# Side-chain edits in a minibinder against methyltransferase type 11

The target was methyltransferase type 11 from Bacillota.

Target sequence: MKNKFEKSIYKFDEMATNVFSEIYPVIARQAMERTSIREGICIDIGSGGGHLGIAISEITDMKVYLYDRSYDAKEIAEVKIKDKKIGERVKGIVGDVHTIPIEDNTIDLIVSRASYHSWESKVRAIKEIYRVLRYGGKAYIGGGYGSKQLEEKIEDKMIKRNAKGWIKGKKKKESEARKKKSKKL

Starting binder sequence: MEDDIIRIKVYEPVNLDEVLEFAAALMQLILDEGEEEREVIVTDENGIKFYMKYKSNKSGRFVILRKYEE

Predicted complex (target, then binder):
């Protein structure tokens, strides 16, 4: 493993699968309802293991590109694509939101959840999003859990799951505080 | 009807780039700190060029960006 970011992709996908799995069908439905775009080509930017983009493919006939800068994210998503037998409509692409390898005015819908914080330049990203959208196309960008009801359910799962991880996180915070104290002297 | 609408006019030959820079800054502010529903409409002398709508609630924030026909 060459860097910490690549290790964290597997941890993010495990979390998406085991804690957050119920949000993606809800957010996909909301994206369709709020954008009114259900046909053509969709890009899921910052797709990770593909959960949102795959959920969109399951309620539409759109072609969906799962677009992420991580090759490991693409590999994780490709396993799901193969297992679900959706490879004719869903494909993984490794790439950078700041330079999207797609022609001007091509894409009907862009979705992106919980990814914009990692964009090094929101300006460049928005310029690229605007460039590749067709006229009348839309981007649905944001975060969240789909509903208050789902947020509460996820919080319960995190509490139950983090009972063990809570102890580890608490020890890490205490260790960092102790390091700051010793450097003061 | 227009209480929550921010309108930005872009005059040719100018500055779609500057409009997109403003839209990016506003998107970041909305997604990080937005508390209400608002619309931003960017238009030039020929019509609407860019539309941003957001909504905030405890379950998350989102922004819709639309590319209008030229």
């Amino acid at each position: 493993m060459k860097n910490k970011f690549e290790k964290s992709i597997y941890k993010f996908d495990e979390m998406a699968t085991n804690v957050f799995s119920e949000i993606y069908p809800v957010i996909a439905r909301q994206a369709m309802e709020r954008t009114s775009i259900r046909e053509g080509i969709c890009i899921d930017i910052g797709s990770g293991g593909g959960h949102l983009g795959i959920a969109i493919s399951e309620i539409t006939d759109m072609k969906v590109y799962l677009y992420d800068r991580s090759y490991d994210a693409k590999e994780i998503a490709e396993v799901k694509i193969k297992d679900k037998k959706i490879g004719e409509r869903v494909k993984g692409i490794v790439g950078d939101v700041h330079t999207i390898p797609i022609e001007d005015n091509t894409i009907d819908l862009i979705v992106s959840r919980a990814s914009y914080h990692s964009w090094e330049s929101k300006v460049r990203a928005i310029k690229e999003i605007y460039r590749v959208l067709r006229y009348g196309g839309k981007a649905y960008i944001g975060g969240g859990y789909g509903s208050k009801q789902l947020e509460e359910k996820i919080e319960d799962k995190m509490i139950k799951r983090n009972a063990k991880g809570w102890i580890k996180g608490k020890k890490k915070k205490e260790s960092e505080a102790r390091k700051k104290k010793s450097k003061k002297l | 009807m227009e209480d929550d609408i921010i309108r930005i006019k872009v005059y040719e030959p100018v500055n779609l780039d500057e409009v997109l820079e403003f839209a990016a800054a506003l998107m970041q502010l909305i997604l990080d700190e937005g508390e209400e529903e608002r619309e931003v409409i960017v238009t030039d002398e020929n019509g609407i060029k860019f539309y941003m709508k957001y909504k905030s609630n405890k379950s998350g924030r989102f922004v819709i960006l639309r590319k209008y026909e030229e």

All structures and binding effects described here were computed, not measured, and may be mistaken.

## 1. Positions 62 and 66

The first variant changed F to L at position 62 and R to P at position 66, both in the binder's fourth strand. F62 had rested against target R34, Y140 and G142, and R66 against target K138. The pair was expected to hurt binding severely. The variant could not be placed reliably on the target. Proline probably disturbed a strand that paired with the target's backbone, although losing the aromatic ring may also have mattered.

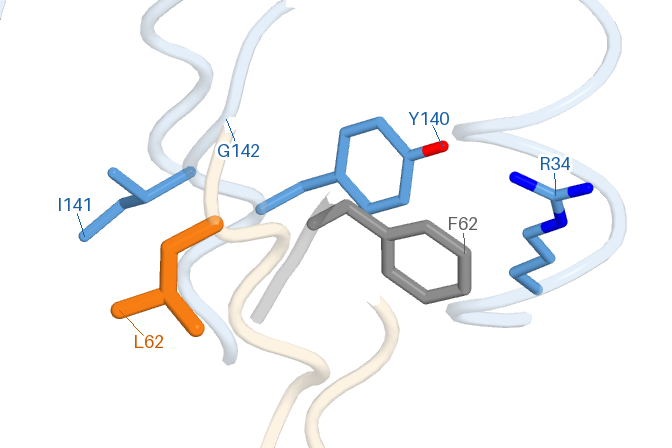
F to L at position 62, laid onto the earlier pose near target R34, Y140 and G142, with the old side chain gray, the new one orange and target residues blue. Only one of the repeated predictions is pictured each time, with dashes for its possible hydrogen bonds; the text counts only contacts that most of the models share.

## 2. Positions 24 and 64

The starting design next received A to V at position 24, in the first helix, and I to V at position 64, in the fourth strand. A24 had touched target K122, V123 and I126, and I64 target R34, K138 and Y140. Little change was expected, and neither edit was kept. Binder V24 retained its partners, while V64 lost target R34. Both sites may have tolerated the size change, or the effects cancelled.

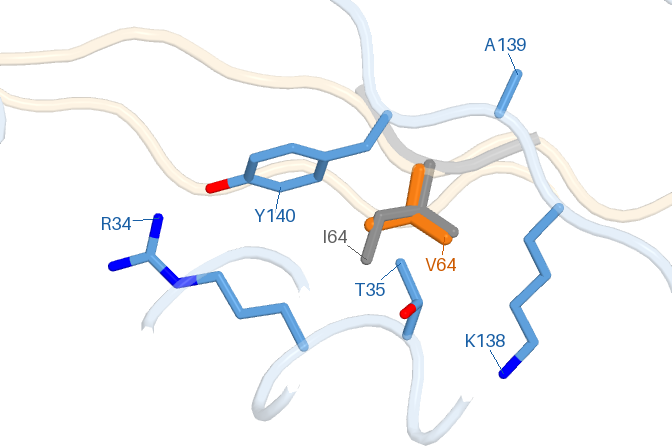
I to V at position 64, with target R34, K138 and Y140.

## 3. Positions 20 and 55

This variant combined L to Y at position 20 with K to Y at position 55. Helical L20 had contacted target I126, K127 and Y130, whereas K55, in the third strand, had no stable partner. The edits were expected to help, and the variant became the running best. Binder Y20 lay against target K127 and Y130, and Y55 reached target R34. The rings plausibly offered broad surfaces to these long or aromatic side chains, though neither edit could be credited alone.

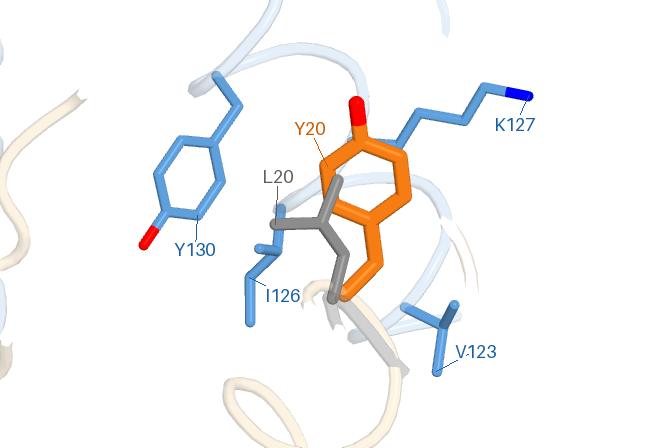
L to Y at position 20, with target I126, K127 and Y130.

## 4. Positions 32 and 55

D to E at position 32 accompanied a reversal, Y to K at position 55. Helical D32 had hydrogen-bonded to target Y116 and H117, and Y55 had leaned on target R34. Expected to hurt, the pair was dropped. Binder E32 only grazed the target, and K55 made no lasting contact. The longer acid may have overshot its hydrogen bonds, while lysine brought a like charge toward arginine.

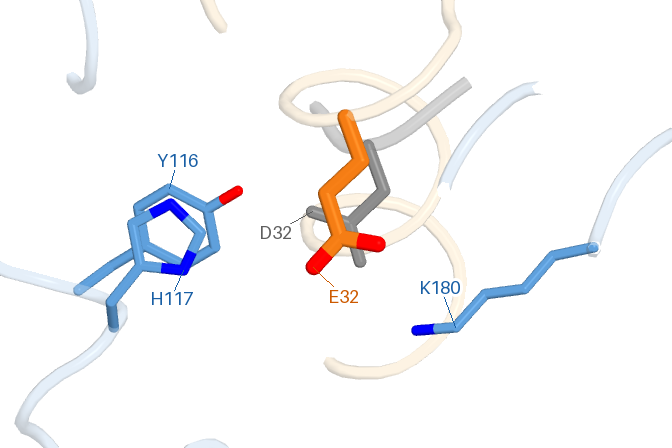
D to E at position 32, with target Y116, H117 and K180.

## 5. Position 64

I to V at position 64 was now tried alone. In the running best, I64 touched target R34, T35, K138 and Y140. The edit was expected to help and was carried forward. Valine kept all these partners except R34. Its branched shape suits a strand, but so does isoleucine's, and the contacts did not explain the gain.

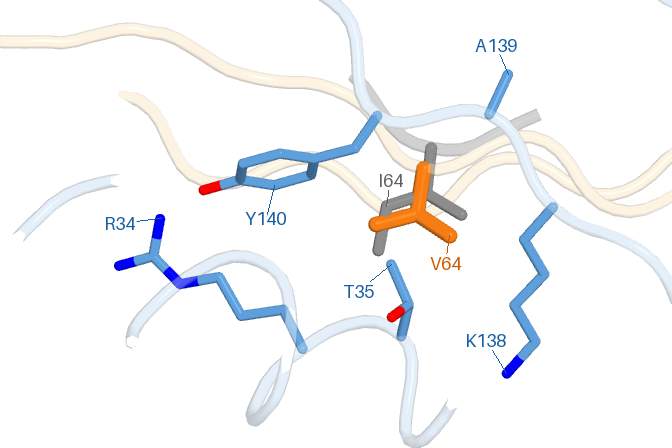
I to V at position 64, with target R34, T35, K138 and Y140.

## 6. Position 31

In the first helix, L to Y at position 31 replaced a side chain nestled against target Y116, I141 and G142. This was expected to hurt greatly, so leucine stayed. Tyrosine found no stable partner, and neighbouring binder D32 lost its hydrogen bond to target Y116. The site was probably too confined for a rigid ring with a polar tip.

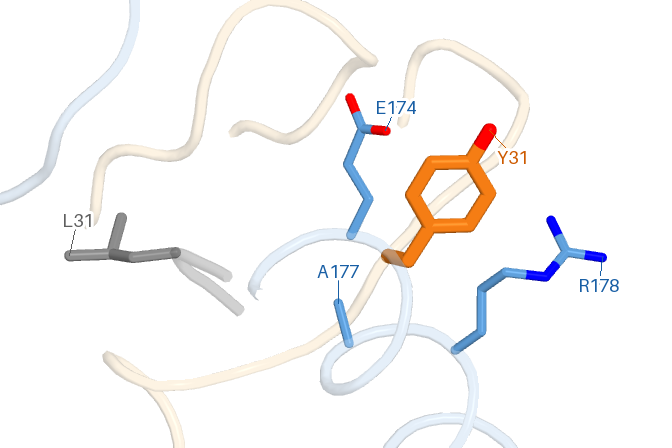
L to Y at position 31, with the old binder laid onto the new pose near target E174, A177 and R178.

## 7. Positions 65 and 69

L to I at position 65 was paired with E to Y at position 69. Strand residue L65 had touched target Y130 and made backbone hydrogen bonding with target A139; E69, in the terminal loop, had met target Y135. The combination was expected to hurt and was set aside. Binder I65 kept the backbone pairing but lost target Y130, while Y69 retained its partner. Branching closer to the backbone may have spoiled the packing at position 65, though this edit was not isolated.

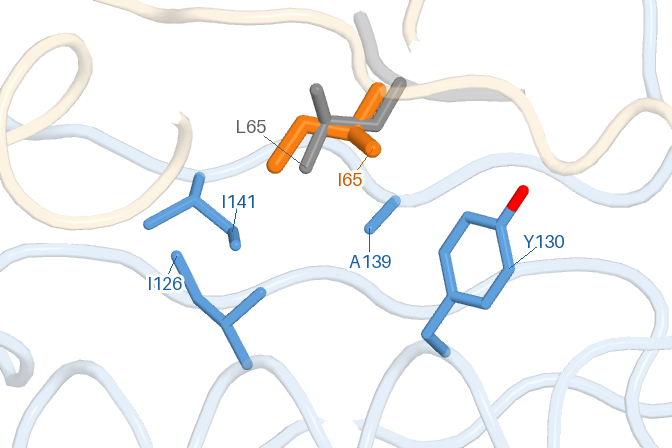
L to I at position 65, with target Y130 and A139.

## 8. Positions 17 and 29

Two helix edits followed, D to T at position 17 and L to S at position 29. D17 had only brushed target K127, and L29 had no persistent target contact. Together they were expected to hurt, leaving the running best unchanged. Neither new residue engaged the target, and binder Y20 lost target I126. Serine favors helices less than leucine does, so the cost may have been indirect.

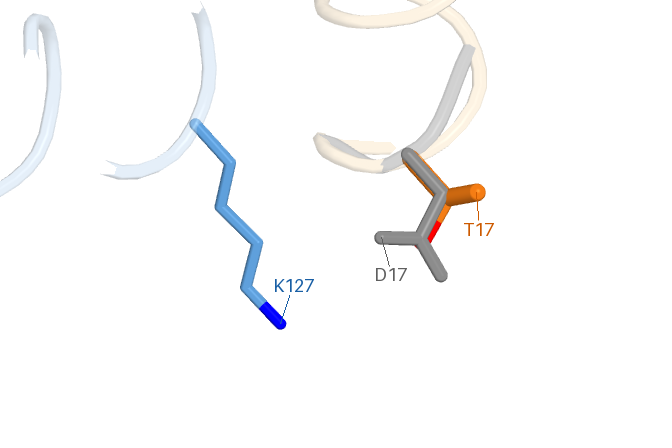
D to T at position 17, with target K127.

## 9. Positions 19 and 33

Here the edits were V to A at position 19 and E to M at position 33. Helical V19 had made marginal contact with target Y130, and loop residue E33 had no regular partner. The variant was expected to hurt binding badly and was discarded. Binder A19 held no contact, M33 merely skimmed target K184, and binder Y20, V64 and R66 each lost a partner. These scattered losses suggested a shifted fit, but local contacts hardly explained so large a penalty.

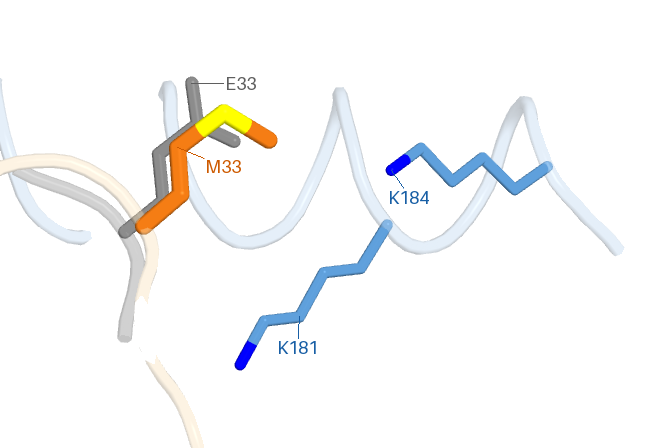
E to M at position 33, with target K181 and K184.

## 10. Position 28

Q to D at position 28 shortened a helix residue that had lain against target K122. It was expected neither to help nor to hurt, and was not retained. Aspartate formed a hydrogen bond to target Y116, but binder D32 lost its own bond to that residue. Contacts seemed to have been redistributed without net benefit.

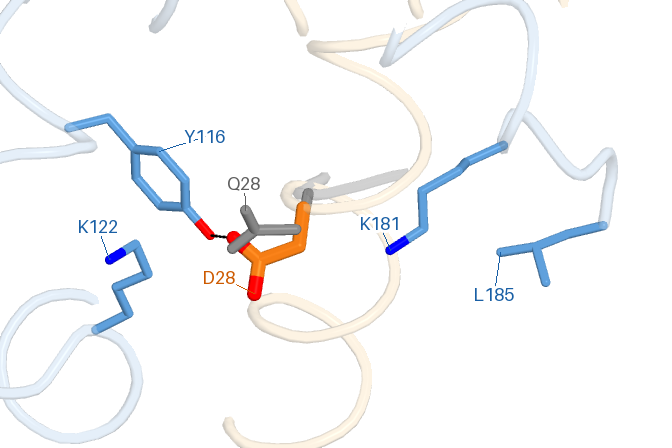
Q to D at position 28, with target Y116 and K122.

## 11. Position 67

K to R at position 67 altered a richly connected strand residue. Lysine had hydrogen-bonded to target N105 and the backbones of target Y130, R131 and L133, while its own backbone paired with target G136 and G137. Binding was expected to stay about the same, and lysine remained. Arginine preserved the network and added a hydrogen bond to target Y135, suggesting that either long, positive donor suited these backbone oxygens.

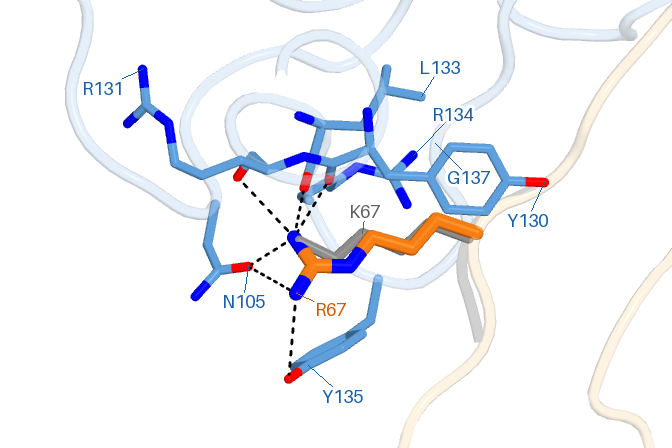
K to R at position 67, with target N105, Y130, R131, L133 and Y135.

## 12. Positions 55 and 65

Y to E at position 55 came with L to A at position 65. The old side chains had contacted target R34 and Y130, respectively. These edits were expected to hurt substantially and were rejected. Binder E55 formed a salt bridge with target R34 and A65 still touched target Y130, but binder S59 lost hydrogen bonds to the backbones of target Y145 and K148. The new charge pair apparently could not offset the reduced nonpolar surface and lost bonds.

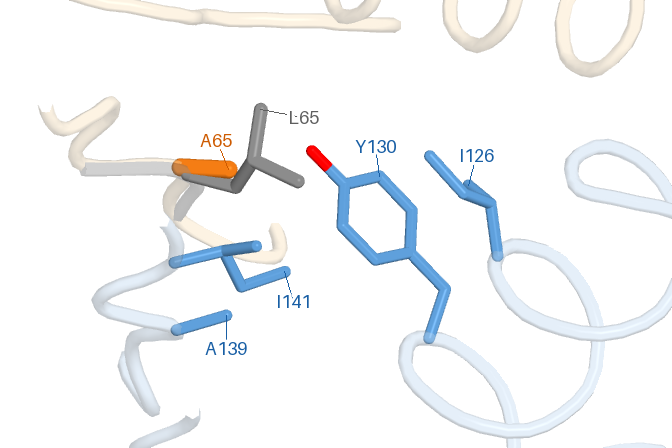
L to A at position 65, with target I126, Y130, A139 and I141.

## 13. Positions 21 and 55

The next variant carried E to R at position 21 and Y to F at position 55. Helical E21 had touched target V123, and Y55 target R34. No appreciable effect was expected, and the running best stood. Both new residues kept those contacts, implying that neither the charge at position 21 nor the hydroxyl at position 55 was essential.

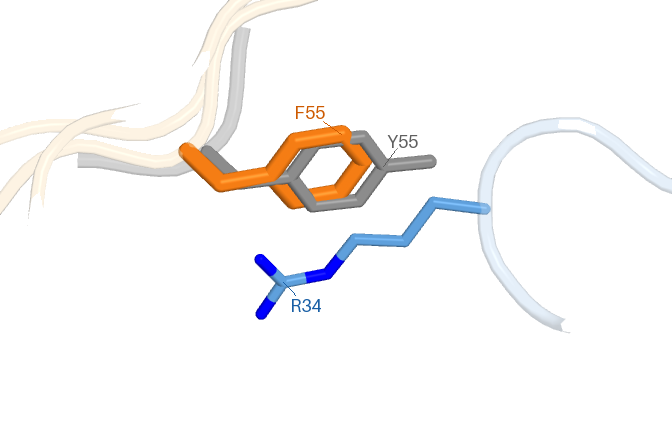
Y to F at position 55, with target R34.

## 14. Positions 20 and 69

Y to L at position 20 was combined with E to K at position 69. Y20 had spanned target I126, K127 and Y130, and E69 had adjoined target Y135. The pair was expected to hurt heavily and went no further. Binder L20 lost target I126, while K69 still met target Y135. Removing the ring may have weakened packing, and lysine may have been unwelcome near target R134; the two effects could not be separated.

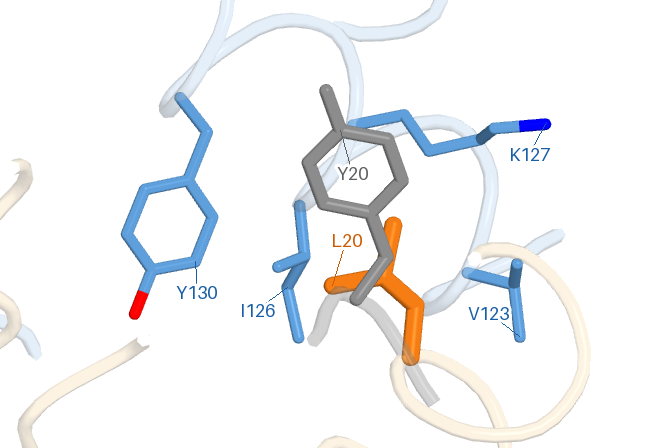
Y to L at position 20, with target I126, K127 and Y130.

## 15. Positions 60 and 66

The fourth strand received G to Q at position 60 and R to K at position 66. G60 had scarcely reached target G143 and G144, while R66 had touched target G136 and K138. Expected to help, both edits entered the running best. Binder Q60 hydrogen-bonded to target Q30 and the backbone of target G146, and lay against target G144 and G146. Binder K66 kept arginine's partners. Glutamine's added polar contacts offered the likelier explanation, although it was not tested alone.

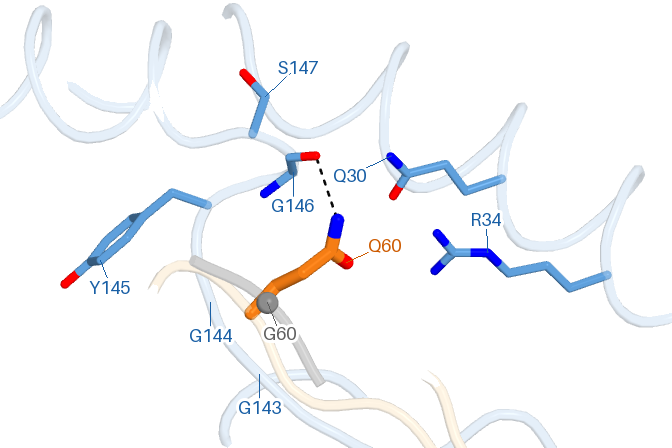
G to Q at position 60, with target Q30, G144 and G146.

## 16. Position 64

V to I at position 64 restored the original residue where valine had touched target T35, K138 and Y140. This was expected to make little difference, so valine stayed. Isoleucine regained target R34, and binder Q60 switched a hydrogen bond from target Q30 to R34. Valine's earlier advantage therefore seemed to depend on its surroundings.

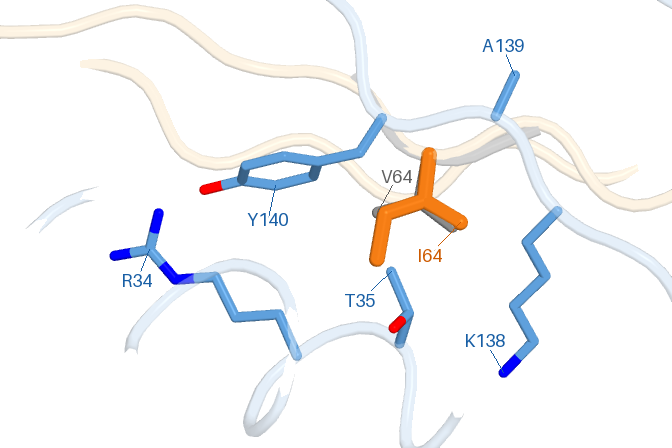
V to I at position 64, with target R34, T35, K138 and Y140.

## What the predictions favored

Variant 15 was the best overall and was predicted to bind far better than the start. It carried L to Y at position 20, K to Y at position 55, G to Q at position 60, I to V at position 64 and R to K at position 66.

Final binder sequence: MEDDIIRIKVYEPVNLDEVYEFAAALMQLILDEGEEEREVIVTDENGIKFYMKYYSNKSQRFVVLKKYEE

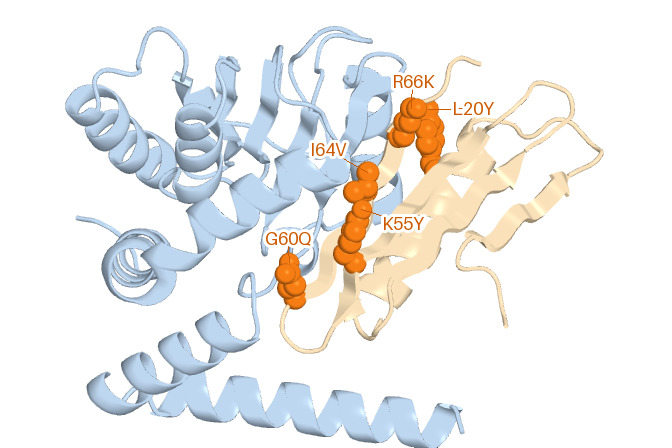
The final complex, with the target pale blue, the binder pale orange and side chains that differ from the start as orange spheres.

The predictions favored a binder whose fourth strand paired with the target's backbone through positions 61, 63, 65 and 67. Along it, the preferred design had glutamine at 60 for hydrogen bonding, phenylalanine at 62 against target Y140, valine or isoleucine at 64, and leucine at 65 against target Y130. Position 67 accepted lysine or arginine, and an aromatic ring at 55 suited target R34.

On the binder's helix, the models favored tyrosine at 20 against target I126, K127 and Y130, and leucine at 31 against target Y116 and I141. Positions 21, 24 and 28 appeared more tolerant.

The clearest edit to avoid was L to Y at position 31. Paired edits also argued, less directly, against proline in the strand, leucine at 20 or 62, charged residues at 55, and isoleucine or alanine at 65. Even residues with little target contact could be costly to change, and an added hydrogen bond or salt bridge did not by itself improve predicted binding.